# Single substitutions in a minibinder against a bacterial IPT/TIG domain protein

The target is an IPT/TIG domain-containing protein from a Deltaproteobacteria bacterium: MIRAGVSAMLGIASVTLASCTDDGGPRLHAATPASSVAGGMTVLTGTRLCGESGNCATAGGAVRIGLDDAVQANITMYSDTSAEIRIPTVTPVGPTSIVLTVNEKASNTLAFEILPP

The starting design is a 94-residue minibinder: NDDDNDGATATLTATVTDDDDGDTYTITLNLRRKGKNYVGDLRIPKRDAKTGKPMVFMINNEVTKAELDDDMARIKKHAPAAYKAIKAPIKRIQ

Folding the sequences together gives this model.
């Protein structure tokens, strides 16, 4: 039986594709530190952060923090294996997640914690 | 009040060379003042002097003046030719 919304006629489960595992998209491994206050900085490590081309001078990487009302963080230093980010001061305190998107492909979600000031 | 620079833009594309390590790279700058903040893109594809790997100093979203000042200080330290090129355009919109 197919789950609702599946297109395929093919017995594959609905969602998704978008599997970060095979689409050439970026992957996030860790944030160092794994927690910070809003306005602080952390370094995301991973692979293909500048996209399949690896051309970081032109790549359109974007980092968003949050679940529903995610905010975009500024990337301050960017390579194919690391992105240093500044956490927006408006970011709510508490557990959250980080996603990097480049070339319309999203990374896995990475757990992160926004500490009280 | 005295904020005549709201909406002003700083744009530049330039190829520069740092004297101390000979690294040559093309910077791009496209920032706009947005109220008291700055929004847009700055890219300085300088190689990391310690590892030799490609690395980009950048702004790719909205920053406050304090954040921009911090970013400019790091650029001055690590990519002095880029700093010299972007200093005046950025100052003109501050």
């Amino acid at each position: 039986m197919i789950r609702a919304g599946v297109s395929a006629m093919l017995g594959i489960a609905s969602v998704t594709l978008a599997s970060c595992t095979d689409d050439g998209g970026p992957r996030l491994h860790a944030a160092t530190p794994a927690s910070s206050v809003a306005g602080g900085m952390t370094v995301l490590t991973g692979t293909r952060l500048c996209g399949e081309s690896g051309n970081c001078a032109t790549a359109g990487g974007a980092v968003r923090i949050g679940l529903d009302d995610a905010v975009q963080a500024n990337i301050t230093m960017y390579s194919d294996t690391s992105a240093e980010i500044r956490i927006p001061t408006v970011t709510p305190v508490g557990p959250t997640s980080i996603v990097l998107t480049v070339n319309e492909k999203a990374s896995n979600t990475l757990a992160f914690e926004i500490l009280p000031p | 009040n005295d904020d005549d620079n709201d909406g002003a833009t700083a744009t530049l594309t330039a190829t520069v060379t740092d004297d101390d390590d000979g690294d040559t790279y093309t910077i791009t700058l496209n920032l706009r003042r947005k109220g008291k903040n700055y929004v847009g893109d700055l890219r300085i594809p300088k190689r990391d002097a310690k590892t030799g790997k490609p690395m980009v100093f950048m702004i790719n979203n909205e920053v406050t003046k304090a954040e921009l000042d911090d970013d400019m200080a790091r650029i001055k330290k690590h990519a002095p030719a880029a700093y010299k090129a972007i200093k005046a355009p950025i100052k003109r919109i501050q």

The site comprises the target's strand from Asn74 to Ser79, loop residues around Cys56 and Gln72, and the charged side chains of Glu84 and Arg86. The binder pairs its fifth strand with that target strand, while its fourth strand, nearby loops and first helix face the surrounding surface. All structures and binding effects here are model predictions, and experiments might show otherwise.

## 1. L12A

L12A shortens a leucine in the binder's first strand that has no stable target contact. The substitution appears beneficial to predicted binding, and this design becomes the current lead. Ala12 makes no stable contact either, so the interface does not explain the gain.

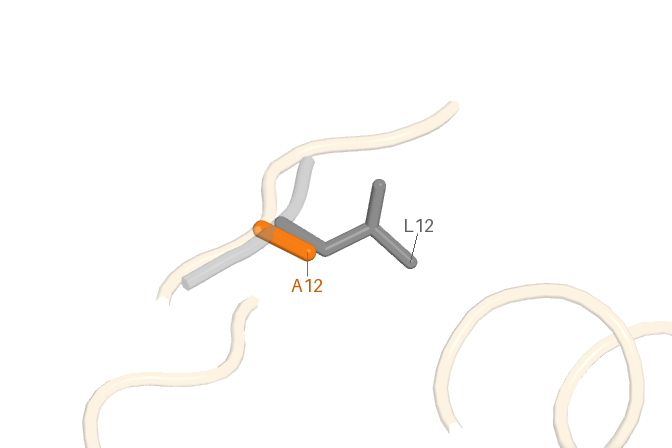
L12A, with no target residue near enough to draw; close-ups show the old side chain in gray, the new in orange and target residues in blue. In every panel, a dashed line is a polar contact in that particular model; a bond that most other predictions lack is treated as absent in the text.

## 2. N61G

The binder's loop residue Asn61 lies against target Gln72 and Asn74 and hydrogen-bonds to both. Introducing N61G is predicted to lower binding sharply, so the lead stands. Gly61 only grazes Asn74, and binder Asn60 loses hold of target Ile75. Glycine probably leaves the loop too flexible as well as removing a useful side chain.

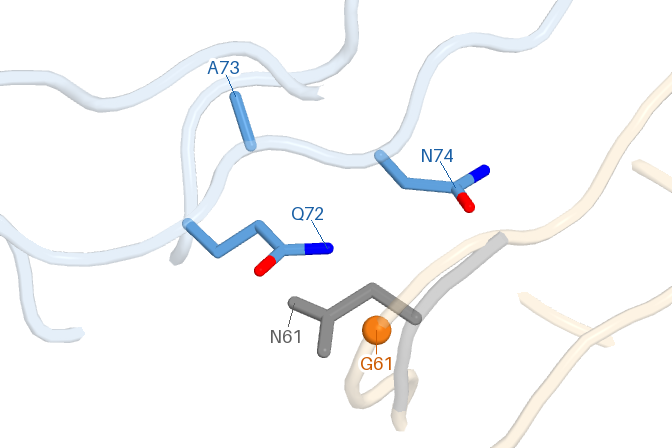
N61G beside target Gln72, Ala73 and Asn74.

## 3. E67R

Glu67, in the binder's first helix, rests against target Arg86. Where E67R is made, predicted affinity falls steeply, and the design is dropped. No reliable binding pose emerges, plausibly because a positive side chain now faces a positive target residue.

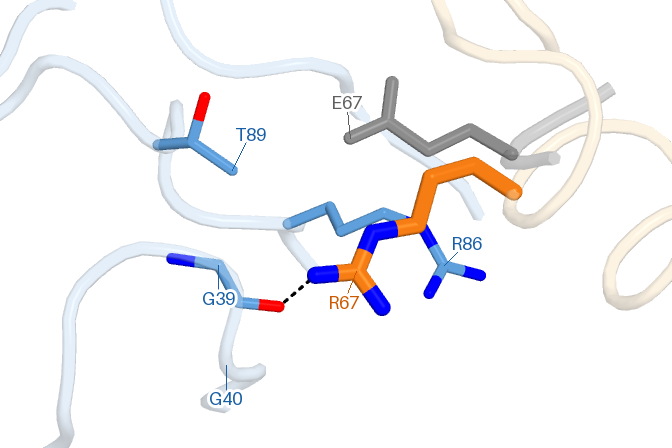
E67R with target Gly39, Gly40, Arg86 and Thr89.

## 4. P45F

Pro45 sits in a binder loop and touches target Ala57. If P45F is engineered into the lead, the target is expected to find it a much looser partner. Phe45 reaches target Cys56 as well as Ala57, and binder His78 meets target Met77, but binder Asn60 and Asn61 lose their packing. The bulky ring may shift the binder at the expense of that loop. Proline stays.

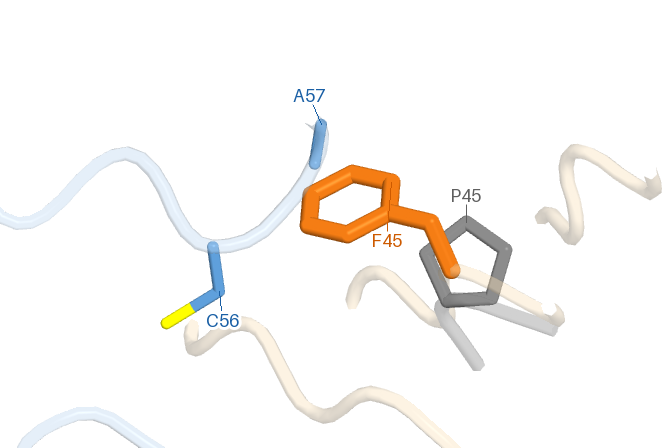
P45F next to target Cys56 and Ala57.

## 5. R43Y

Arg43, on the binder's fourth strand, hydrogen-bonds to the backbone of target Cys56, Ala57 and Ala59. R43Y appears strongly detrimental to computed binding and is not kept. The variant cannot be placed on the target with confidence. Tyrosine likely cannot replace arginine's spread of hydrogen-bond donors, which suits a loop presenting backbone carbonyls.

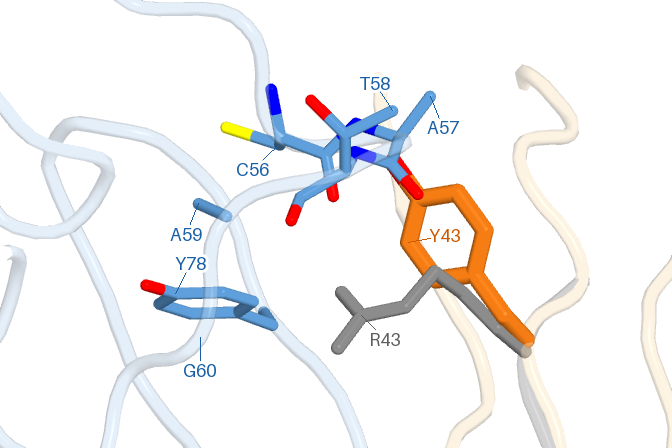
R43Y, laid onto the earlier design's pose, with target Cys56 to Gly60 and Tyr78.

## 6. I59L

Ile59, on the binder's fifth strand, only brushes target Asn74 and Ile75. Introducing I59L is expected to weaken binding greatly, leaving the lead unchanged. Binder Lys53 gains contact with target Ser79, but binder Met58 loses its backbone bond to target Thr76, and Asn60 disengages from target Ile75. Isoleucine's β-branching, which favors strands, may keep these neighbors aligned.

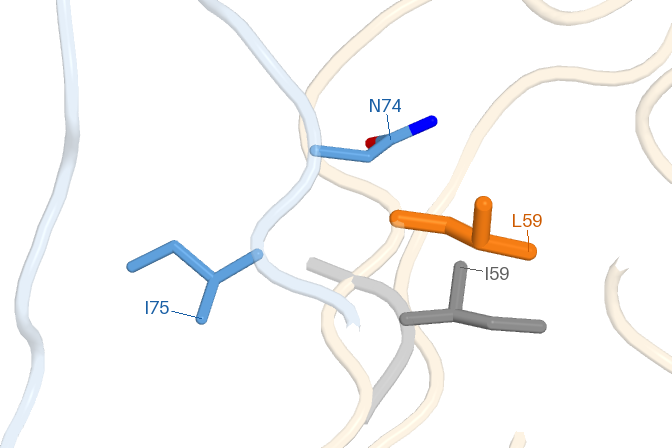
I59L near target Asn74 and Ile75.

## 7. E67Q

E67Q replaces the binder's glutamate beside target Arg86 with a neutral amide of similar size. With this substitution, modelled affinity slips, and Glu67 is retained. Gln67 still lies against Arg86, which suggests that the negative charge contributes something shape alone cannot.

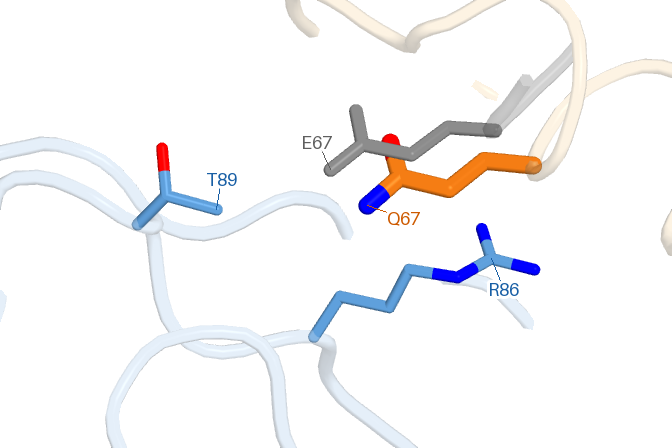
E67Q with target Arg86 and Thr89.

## 8. M55N

Met55, in the loop before the binder's fifth strand, contacts target Met77. With M55N engineered in, the binder is predicted to be a tighter partner, and it becomes the current lead, carrying L12A as well. Asn55 keeps the same contact. A compact polar residue may suit the loop's conformation, though the contacts reveal no cause.

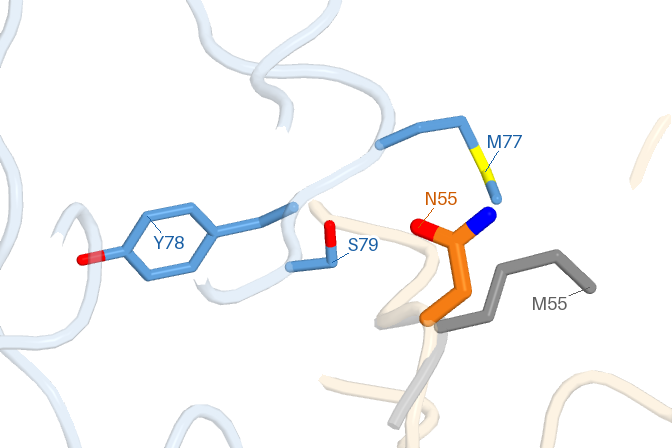
M55N alongside target Met77, Tyr78 and Ser79.

## 9. E67K

E67K puts lysine where the binder's glutamate meets target Arg86. It appears highly detrimental to predicted binding and is set aside. Lys67 still touches Arg86, bringing like charges together. The series fits an electrostatic explanation: negative is best, neutral is worse, and either positive residue is far worse.

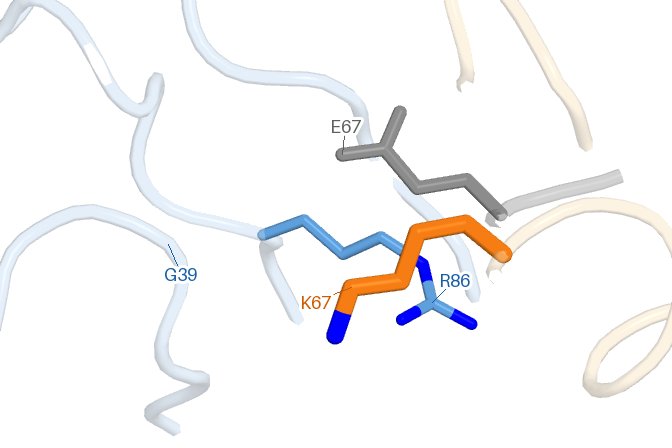
E67K with target Gly39 and Arg86.

## 10. R74N

Arg74, in the binder's first helix, forms a salt bridge with target Glu84. Introducing R74N is predicted to leave binding essentially intact, and the lead keeps arginine. The new asparagine has no lasting target contact, so the bridge seems dispensable, perhaps because water competes for these charges.

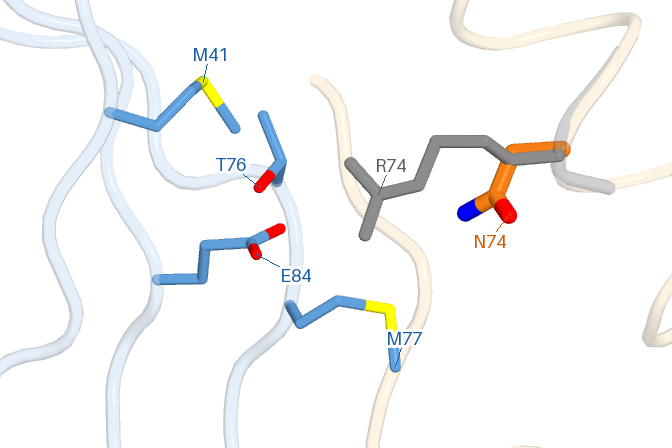
R74N with target Met41, Thr76, Met77 and Glu84.

## 11. D41E

Asp41, on the binder's fourth strand, makes no consistent target contact. Where D41E is made, computed affinity climbs, and the substitution joins L12A and M55N in the current lead. Glu41 also stays off the target, but binder Arg43 now lies against target Thr58. The longer acidic side chain may help position that arginine or favor the strand they share.

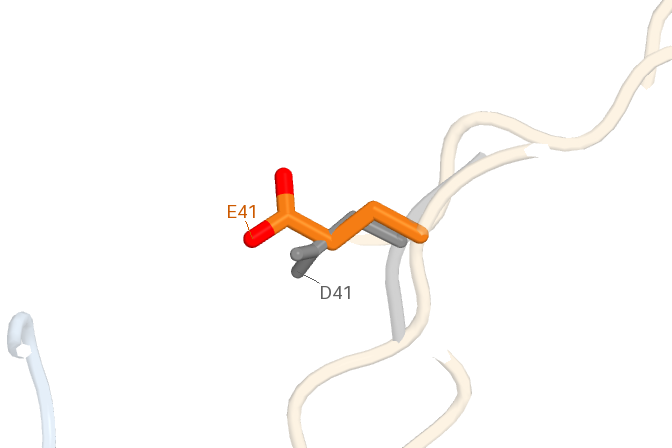
D41E, with no target residue close enough to draw.

## 12. D71S

The binder's helical Asp71 forms a salt bridge with target Arg86. If D71S is engineered in, the target is expected to find the binder a virtually unchanged partner, so the lead remains. Ser71 makes no stable contact. Glu67 may supply enough negative charge near Arg86 without it.

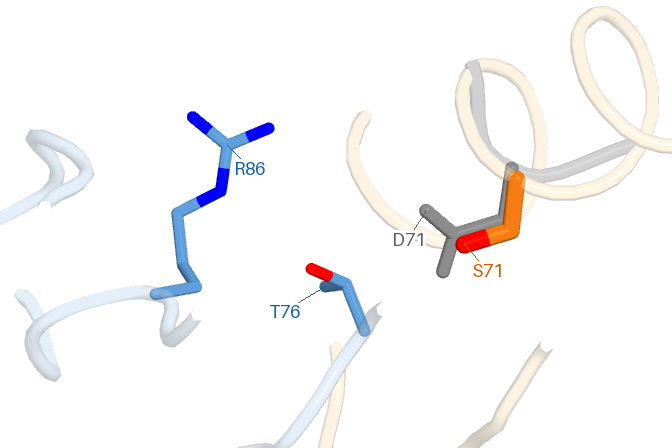
D71S with target Thr76 and Arg86.

## 13. R74L

R74L exchanges the binder arginine that pairs with target Glu84 for a hydrophobic residue. It appears very detrimental to modelled binding and is discarded. Leu74 has no stable target contact. Binder Val56 gains packing with target Tyr78, but the binder's Arg43, Met58 and Asn60 lose interactions with target Thr58, Thr76 and Ile75, respectively. Since asparagine also gives up the salt bridge, the likelier cause is that leucine disturbs how the helix sits.

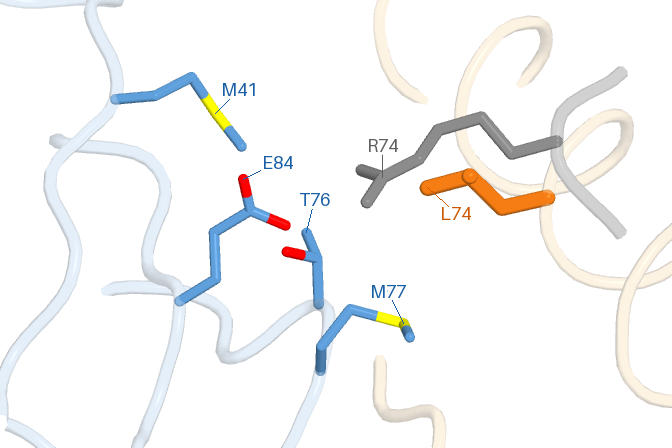
R74L with target Met41, Thr76, Met77 and Glu84.

## 14. M58E

Met58, on the binder's fifth strand, nestles against target Ile75 and Tyr78 and pairs its backbone with target Thr76. Introducing M58E is predicted to lower binding drastically, and methionine stays. The complex has no dependable pose, probably because burying a carboxylate against this hydrophobic patch is costly.

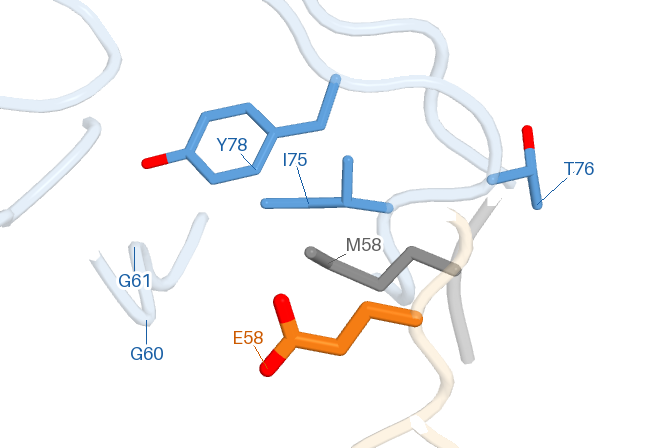
M58E with target Gly60, Gly61, Ile75, Thr76 and Tyr78.

## 15. V56A

Val56, on the binder's fifth strand, touches target Cys56 and shares a backbone hydrogen bond with target Tyr78. Where V56A is made, predicted affinity drops steeply, so the lead holds. Ala56 keeps the bond but no longer reaches Cys56. The binder also loses packing at Asn55 and Asn60 and the backbone bond at Met58, suggesting that valine's branched side chain steadies the whole strand.

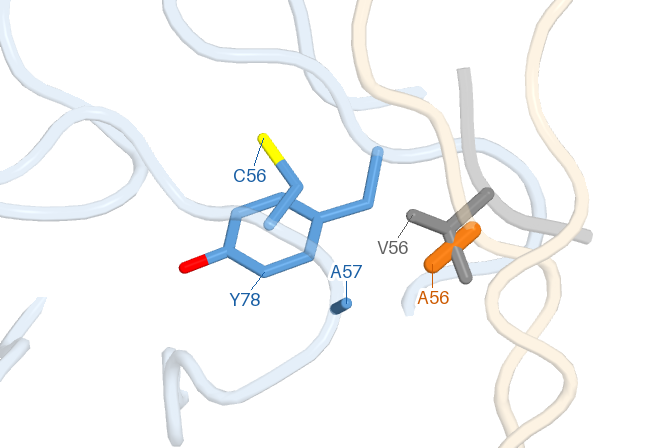
V56A with target Cys56, Ala57 and Tyr78.

## 16. I59N

I59N makes a polar residue of the binder isoleucine that skims target Asn74 and Ile75. The target is expected to find this design a far looser partner, and it is not adopted. Asn59 gains a hydrogen bond to target Asn74, while binder Asn60 loses its packing with target Ile75. As with leucine, the loss of a β-branched strand residue may be what matters.

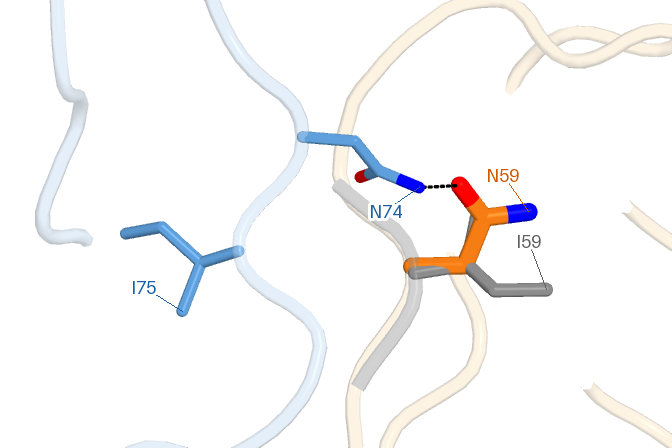
I59N near target Asn74 and Ile75.

## 17. N60T

The binder's loop residue Asn60 hydrogen-bonds to the backbone of target Gly61 and Ile75, lies against Ile75, and bonds through its own backbone to target Gln72 and Asn74. N60T appears detrimental to predicted binding and is not carried forward. Thr60 only grazes Asn74. New contacts from binder Glu62 to target Asn74 and binder His78 to target Met77 seemingly fail to replace the amide's bonds.

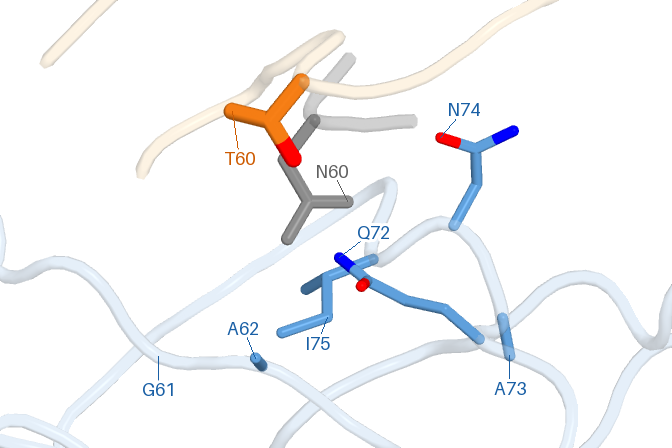
N60T with target Gly61, Ala62 and Gln72 to Ile75.

## 18. N55H

The lead's loop residue Asn55 contacts target Met77. Introducing N55H is expected to lower binding substantially, so asparagine remains. His55 still meets Met77, and binder Arg43 gains packing with target Ala57, so the contacts do not account for the loss. The rigid ring may fit this loop poorly.

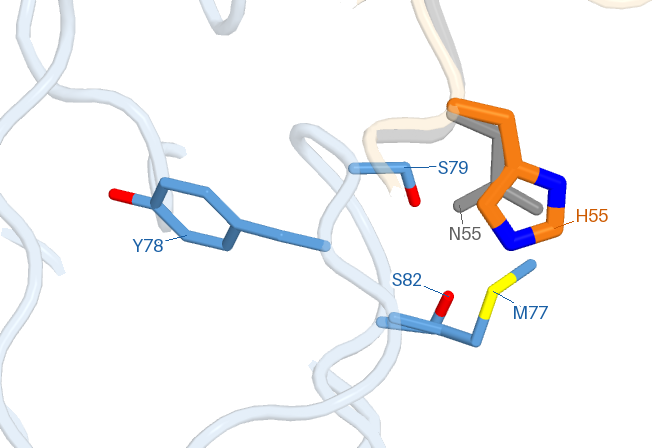
N55H with target Met77, Tyr78, Ser79 and Ser82.

## 19. N60M

N60M places a long nonpolar side chain where binder Asn60 bonds to the backbone of target Gly61 and Ile75. With it, computed affinity falls sharply, and the lead is unchanged. Met60 makes only glancing contact with target Gln72 and Asn74, and the binder's Arg43, Met58 and Asn61 also lose interactions. Like threonine, methionine lacks the amide, and its length may disturb the fit further.

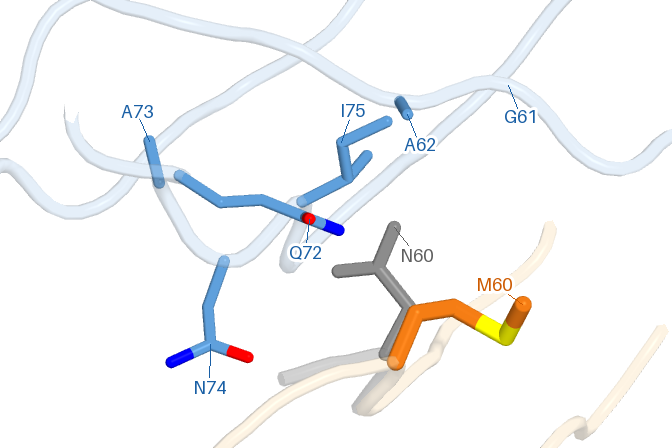
N60M with target Gly61, Ala62 and Gln72 to Ile75.

## The final design

The best design is design 11, which carries L12A, D41E and M55N: NDDDNDGATATATATVTDDDDGDTYTITLNLRRKGKNYVGELRIPKRDAKTGKPNVFMINNEVTKAELDDDMARIKKHAPAAYKAIKAPIKRIQ

It is predicted to bind far better than the starting design, with a confidently modelled interface.

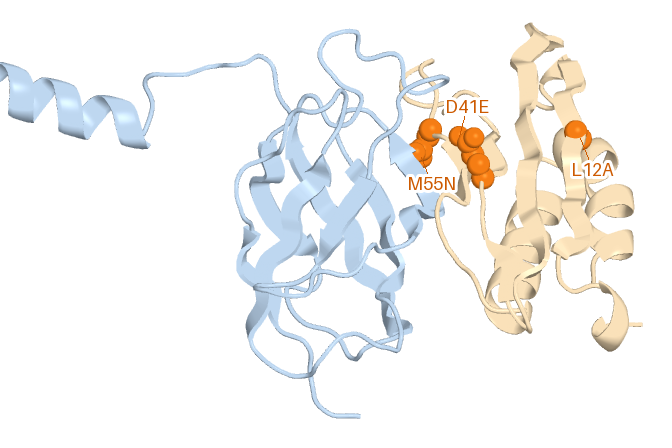
The final complex, with the target in pale blue, the binder in pale orange and the side chains that differ from the start as orange spheres.

## What the target wants from a binder

The predictions favor a binder strand paired with the backbone of target Thr76 and Tyr78. It should carry branched Val56 against target Cys56, hydrophobic Met58 against target Ile75 and Tyr78, and Ile59 as likely structural support. On one side, the binder's Asn60 and Asn61 supply compact amides that bond to the target's backbone. On the other, binder Arg43 bonds to the loop from target Cys56 to Ala59, with compact Pro45 alongside.

Binder position 67 is best kept acidic opposite target Arg86, whereas the salt bridges from binder positions 71 and 74 can each give way to a small polar residue. Asparagine is the preferred residue tested at binder position 55. Ala12 and Glu41 improve predicted binding without stable target contacts of their own.

The predictions disfavor positive charge at binder position 67, an acid at 58, aromatic rings at 43, 45 or 55, leucine at 74, trimming 56 or 61, and replacing Ile59 or Asn60. A new contact is not in itself a gain, since several designs add one and are still predicted to bind worse.